Researcher: The target is a hemerythrin family protein: MLVWTDELSVSVVEIDDQHKELFARINRLFGALDASAAEVELRTLFSFLEEYVVKHFGNEERYMQDYAMYGYADAEHHQSEHRAFIRDLREFKIDLEGTDPGALFIEEFKRWMHNWWMMHIEHVDKGLGRFLQSAFPLLGRKQPL

The starting minibinder is: MSLSDMTLDERLELYLDYRAIRRAARRAIEAGAGGNPYYADYIRRYRELDELFEGFSDDELDSWYRAR

Backbone model:
């Protein structure tokens, strides 16, 4: 179970709201896996999660592009992590949607997902948040809602 | 500490931790990110677990779970 707390805030309201929605979608998928939901339902929940992940990463990458003139040093590395996550998620999806994946593989997926998001938010997204907070005033813009 | 000193449950917890982090850790090492403070502890934890499980195939490690 992924639990959002204020300590996970990256100080950008739109990104924080998207992280809350991501956690909700991940937790629905975890619940369906624990309930041994039918393959059709699992495919639907995986697609629902994956679509939002792609949207969310695209939104963060748009922030990097819009403020590129102020030099976010980790931009290429951050985008590389997004691509790696999508590739790994799709590999898990193939195995988890197929024949009975088994309890060990489900537990590995849950731990991978939890570890990835906690590490990514704490050590990568907060860096983007700090960068954007320093850049917003220089353009005279308010933080997007 | 060696795996032979651990219970089956202890081995499985470490194995699951290892499986959960190794994709990201291997990518960080390959990209030369070992000097990046974001990854230093992560890579260190991965390397400890990788050494601990040295000489075991994934099939052998998966068999511990099935034996529970």
């Amino acid at each position: 179970m992924l639990v959002w707390t204020d300590e996970l805030s990256v100080s950008v309201v739109e990104i924080d709201d998207q992280h809350k929605e991501l956690f909700a979608r991940i937790n629905r998928l975890f619940g369906a896996l624990d309930a041994s939901a039918a393959e059709v339902e699992l495919r639907t929940l995986f697609s629902f999660l994956e679509e939002y992940v792609v949207k969310h990463f695209g939104n963060e990458e748009r922030y990097m592009q819009d403020y590129a003139m102020y030099g976010y040093a980790d931009a290429e590395h951050h985008q590389s992590e997004h691509r790696a996550f999508i590739r790994d998620l799709r590999e898990f999806k193939i195995d988890l949607e197929g024949t009975d994946p088994g309890a060990l593989f489900i537990e590995e997926f849950k731990r991978w997902m939890h570890n990835w998001w906690m590490m990514h938010i704490e050590h990568v997204d907060k860096g983007l948040g700090r960068f954007l907070q320093s850049a917003f005033p220089l353009l005279g813009r308010k933080q997007p809602l | 500490m060696s795996l032979s000193d651990m219970t089956l449950d202890e081995r499985l917890e470490l194995y699951l931790d290892y499986r959960a982090i190794r994709r990201a850790a291997r990518r960080a090492i390959e990209a030369g990110a070992g000097g990046n403070p974001y990854y230093a502890d992560y890579i260190r934890r991965y390397r400890e677990l990788d050494e601990l499980f040295e000489g075991f195939s994934d099939d052998e490690l998966d068999s511990w779970y099935r034996a529970r």

Modeller: All structures and binding effects here are predicted by computation, not measured.

Researcher: Is complex formation favoured or disfavoured by R27K, in the binder's first helix?

Modeller: Strongly disfavoured, in the prediction. R27 lies against target A84 and forms a salt bridge with D88, despite the target's positive R87 nearby. Lysine keeps the charge, but the mutant has no reliable pose. Arginine's reach or broad guanidinium group may be what matters. The starting design remains our reference.

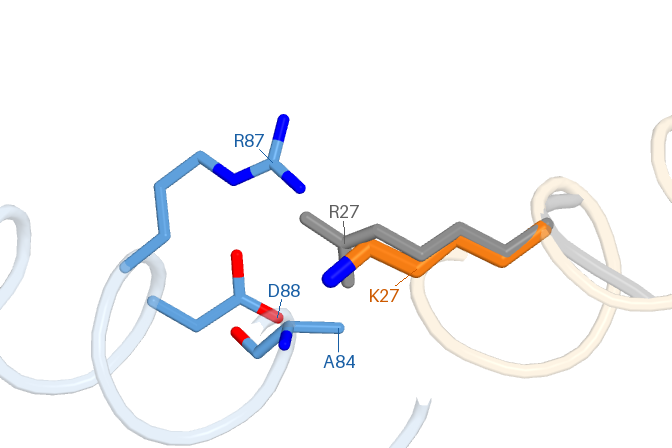
R27K laid onto the earlier pose near target A84, R87 and D88, with the old side chain gray, the new orange and target residues blue. The close-ups each come from a single predicted structure, whose polar contacts are dashed; only those that persist from model to model count as bonds in the text.

Researcher: Does R19H/Y39R favour or disfavour binding?

Modeller: It heavily disfavours predicted binding. In the reference, binder R19 pairs with target E108, while Y39, in helix 2, rests against and hydrogen-bonds to target H77 and E81. The mutant cannot be placed with confidence, and this pair alone cannot show which mutation is responsible.

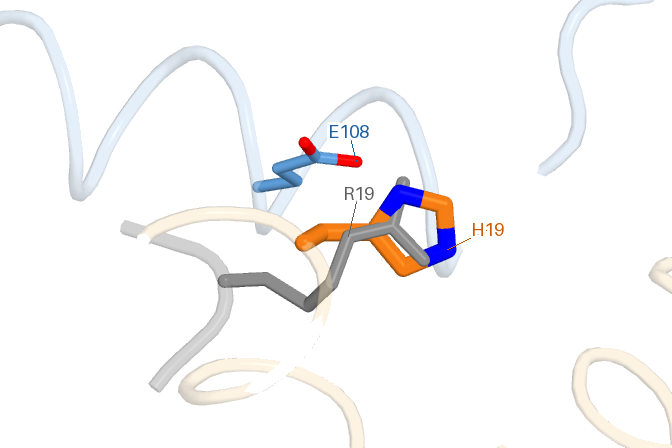
R19H beside target E108.

Researcher: Is the L16I mutant a stronger binder than the reference?

Modeller: Yes, it is predicted to be stronger. L16, in helix 1, touches target L104, E107 and R111. Isoleucine keeps these and adds E108, while binder A20 gains contact with target W112, and binder Y39 with target M119. Branching nearer the backbone may fit this surface better. L16I becomes the reference.

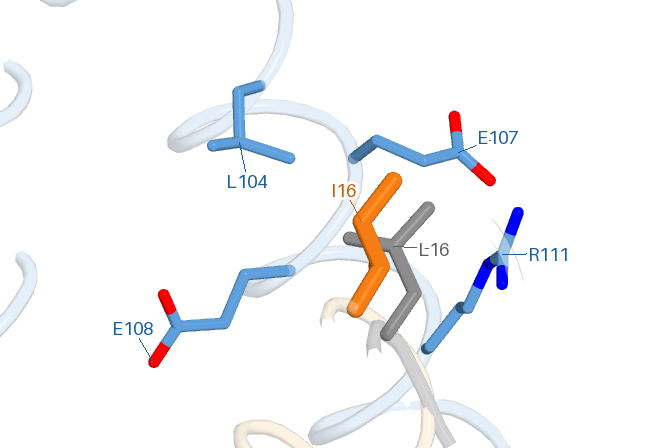
L16I among target L104, E107, E108 and R111.

Researcher: Is binding better after R19L, or not?

Modeller: No, it is modelled as worse. Leucine still touches target E108 but cannot form arginine's salt bridge, the likely cost. Binder Y15 and Y65 gain contact with target L104 and A103 respectively, but binder I16 loses target E108, and Y39 loses target M119.

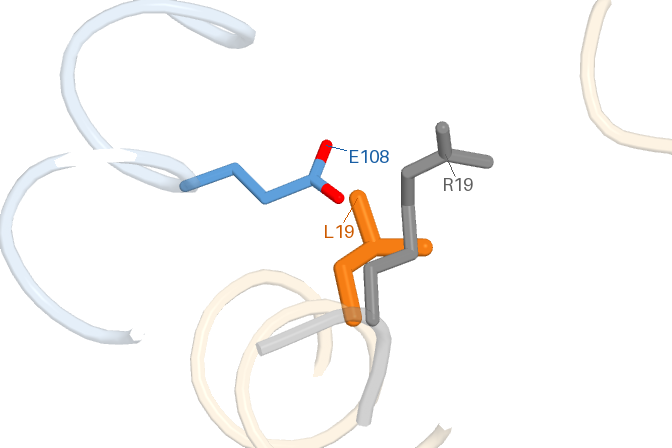
R19L beside target E108.

Researcher: Is A20D/Y38I a weaker or stronger partner for the target?

Modeller: Much weaker, the prediction suggests. Binder A20 nestles against target R111 and W112. Aspartate keeps W112 and hydrogen-bonds to target N115, but loses R111. In the binder's loop, I38 touches target H123 as tyrosine does. Binder Y39 loses its hydrogen bond to target H77, though binder E30 gains a salt bridge with target R87. A carboxylate may suit alanine's snug site poorly, but either mutation could be responsible.

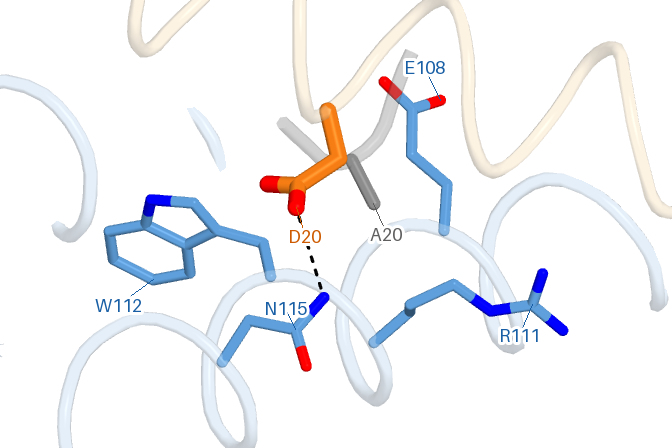
A20D with target E108, R111, W112 and N115.

Researcher: Is complex formation favoured or disfavoured by E13K/Y38R?

Modeller: Strongly disfavoured, as computed. Binder E13, in helix 1, holds target R111 through a salt bridge and a backbone hydrogen bond, whereas lysine only grazes it. R38 keeps contact with target H123, adds hydrogen bonds to it and pairs with target D74. The charge reversal beside R111 plausibly outweighs those gains, although it is not tested alone.

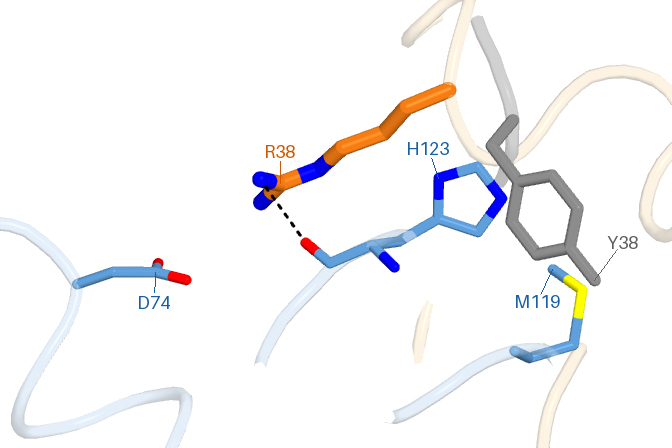
Y38R with target D74, M119 and H123.

Researcher: Comment on whether I21L favours or disfavours binding.

Modeller: It disfavours predicted binding. Binder I21, in helix 1, just brushes target N115, and leucine makes no lasting contact. The effect may be indirect: binder R23 loses its salt bridge to target E108, and Y39 its hydrogen bond to target H77, while binder Y15, R19 and D62 gain contact with target L104.

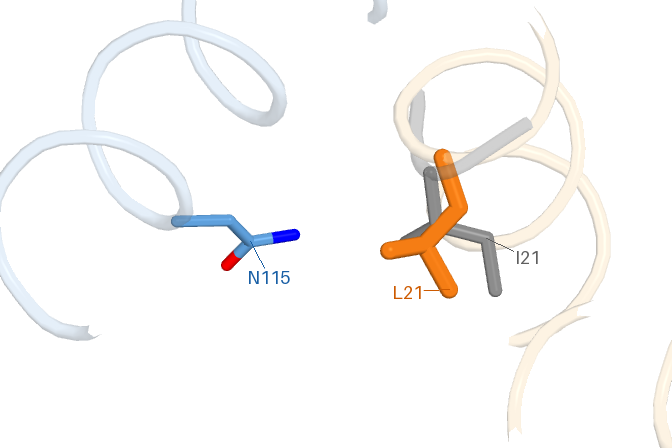
I21L near target N115.

Researcher: Is R19H/R27L a stronger binder than the reference?

Modeller: No, it is expected to be far weaker. The mutations remove the arginines that pair with target E108 and D88, and no dependable pose emerges. Losing positive charge opposite this acidic surface is a reasonable explanation.

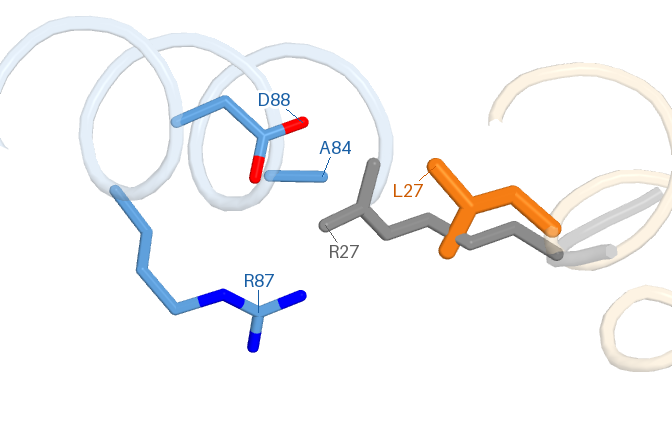
R27L laid onto the earlier pose, with target A84, R87 and D88.

Researcher: Is binding better after R19M?

Modeller: No, predicted binding is worse. Methionine is long and flexible and still lies against target E108, but the salt bridge goes. As with leucine, binder I16 and Y39 lose target E108 and M119 respectively. Length apparently cannot replace charge.

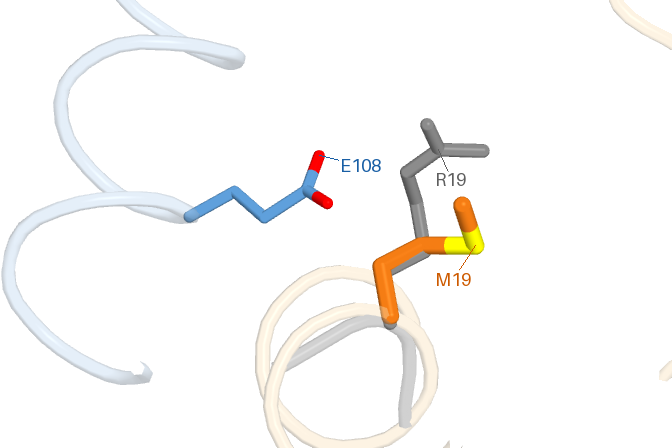
R19M beside target E108.

Researcher: Is Y42R/F56I a weaker or stronger partner?

Modeller: Stronger, by the prediction. Y42, in binder helix 2, leans on target M119, which arginine only skims. Loop position 56 has no stable target contact before or after. Elsewhere, binder Y38 gains contact with target H77 and E81, including a hydrogen bond to E81, while I16 loses target E108 and Y39 loses target M119. Better seating of Y38 may explain the gain, but neither mutation can be credited alone. Both join L16I in the reference.

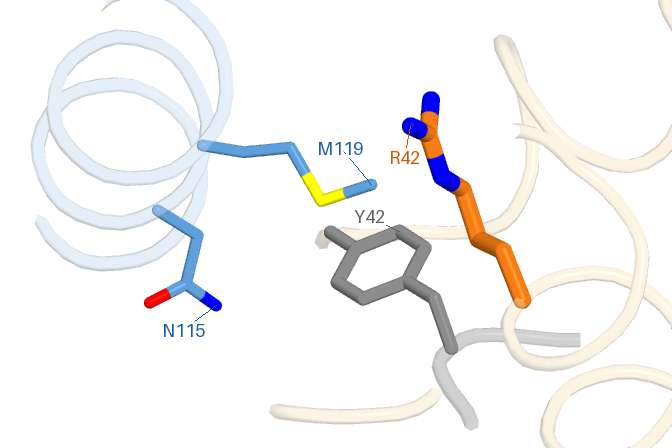
Y42R with target N115 and M119.

Researcher: Is complex formation favoured or disfavoured by R23L?

Modeller: Sharply disfavoured, as modelled. Binder R23, in helix 1, lies against target D88 and F92 and forms salt bridges with E91 and E108. Leucine retains only the D88 contact, and binder Y38 loses target E81 and V124. This acidic patch seems to need a long, positive side chain.

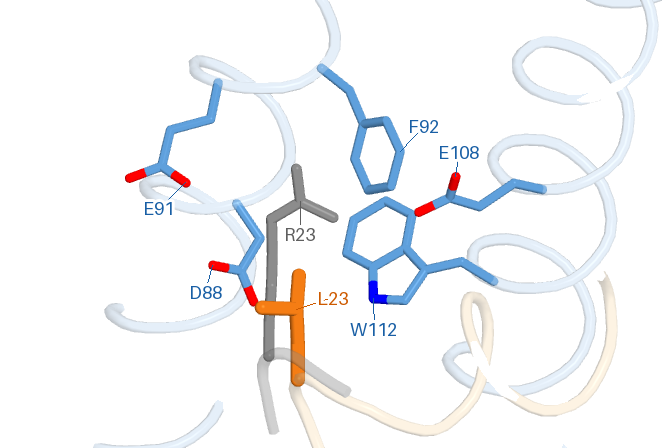
R23L among target D88, E91, F92, E108 and W112.

Researcher: Does R42F/Y65M favour or disfavour binding?

Modeller: It greatly disfavours computed binding. Phenylalanine restores packing against target M119. In binder helix 3, Y65 touches target A103, whereas methionine merely grazes L104. Binder Y38 and Y39 also lose their hydrogen bonds to target E81 and H77 respectively. Regaining M119 evidently does not offset the losses, whichever mutation causes them.

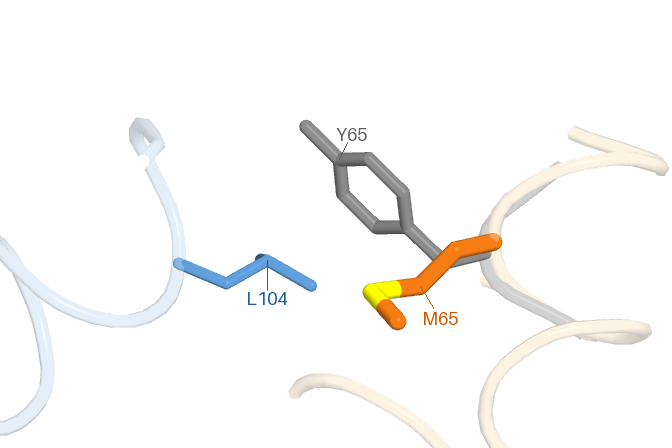
Y65M near target L104, with the old binder laid onto the new pose.

Researcher: Is R19H on its own a stronger binder than the reference?

Modeller: No, far weaker in the prediction. Histidine touches target E108 without a salt bridge, and binder Y39 loses its packing against target E81. Histidine is shorter than arginine and mostly uncharged at neutral pH, so the missing charge again seems important.

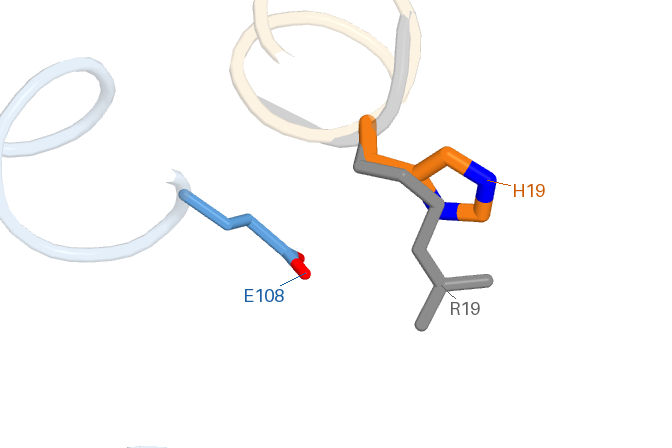
R19H beside target E108.

Researcher: Is binding better after D62E, or not?

Modeller: Not better; predicted binding is about the same. Neither acid at this helix 3 position makes a persistent target contact, so the extra methylene probably matters little. The reference keeps D62.

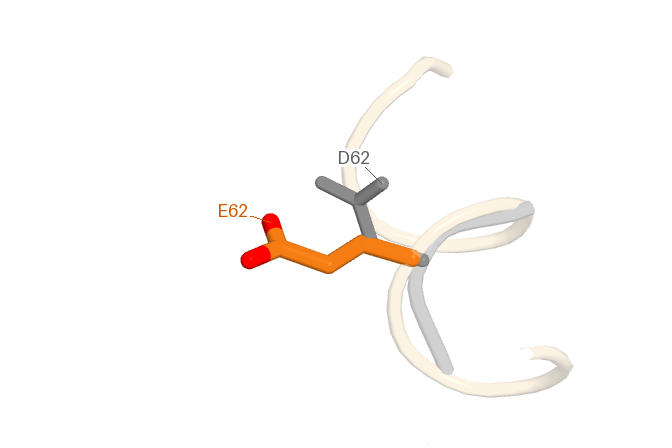
D62E, with no target residue close enough to draw.

Researcher: Is R19L/D41P a weaker or stronger partner?

Modeller: Weaker, as modelled. L19 touches target L104 as well as E108 but gives up the salt bridge, and binder Y38 loses target M119. Binder position 41 has no sustained target contact either way. Proline could strain helix 2, though R19L alone is already unfavourable in an earlier reference.

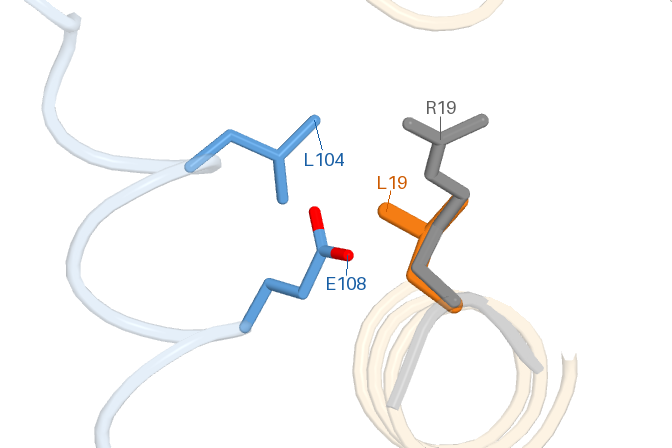
R19L with target L104 and E108.

Researcher: Is complex formation favoured or disfavoured by R27P?

Modeller: It is predicted to be strongly disfavoured. Proline keeps contact with target A84 but loses the salt bridge to D88. Binder R26 takes up that bridge, close to the target's like-charged R87, yet binder Y38 loses target H77 and E81. Proline may distort helix 1, and the lysine result suggests that losing arginine is costly in itself.

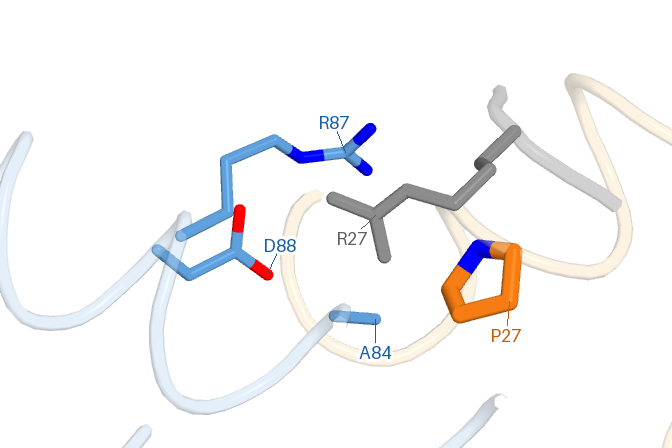
R27P with target A84, R87 and D88.

Researcher: Is D17E/A20Q a stronger binder than the reference?

Modeller: No, it is computed to be much weaker. Binder D17 forms a salt bridge with target R111, and A20 sits against R111 and W112. Both replacements are longer and might crowd this site, but without a trustworthy pose there are no new contacts to confirm that.

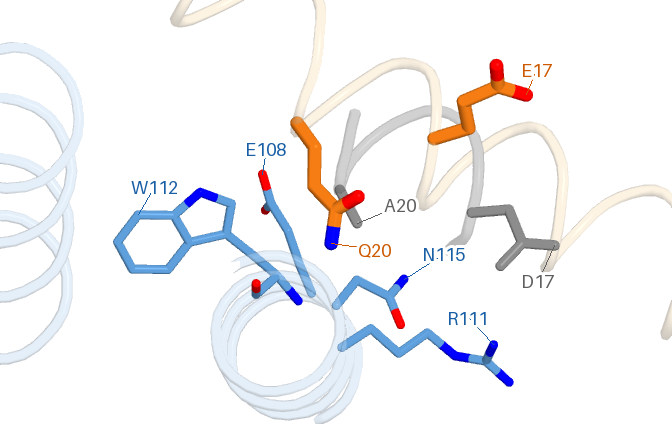
D17E/A20Q with target E108, R111, W112 and N115.

Researcher: Which design is best overall?

Modeller: L16I/Y42R/F56I, which has a confidently modelled interface and is predicted to bind far better than the start. Its sequence is: MSLSDMTLDERLELYIDYRAIRRAARRAIEAGAGGNPYYADRIRRYRELDELFEGISDDELDSWYRAR

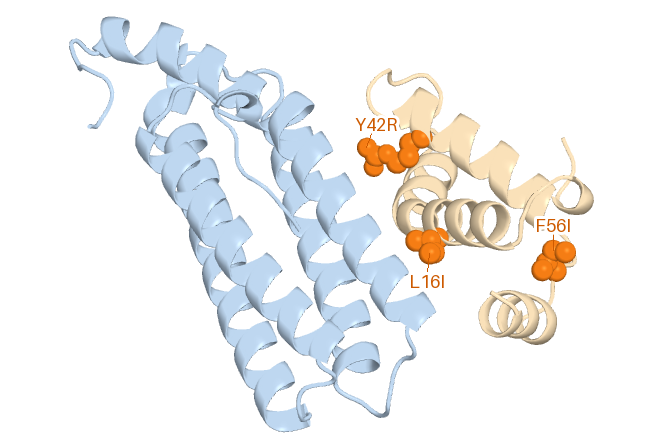
The final complex, with the target pale blue, the binder pale orange and side chains that differ from the start as orange spheres.

Researcher: What does this target want from a binder?

Modeller: The predictions favour matched charges along helix 1: arginines at 19, 23 and 27 facing target D88, E91 and E108, and acidic E13 and D17 facing target R111. Among them, isoleucine at 16 fits against target L104, E107 and R111, and small A20 against R111 and W112. Binder Y38 and Y39 supply aromatic packing and hydrogen bonds around target H77 and E81, while Y65 touches target A103. R42 and I56 are favoured as a pair, probably indirectly.

The clearest things to avoid are replacing the arginines at 19, 23 and 27, even with lysine at 27, and assuming that a peripheral swap such as I21L is harmless. The predictions also argue against positive charge at 13, larger residues at 20 and replacing the tyrosines at 38, 39 and 65, though that evidence comes only from paired mutations.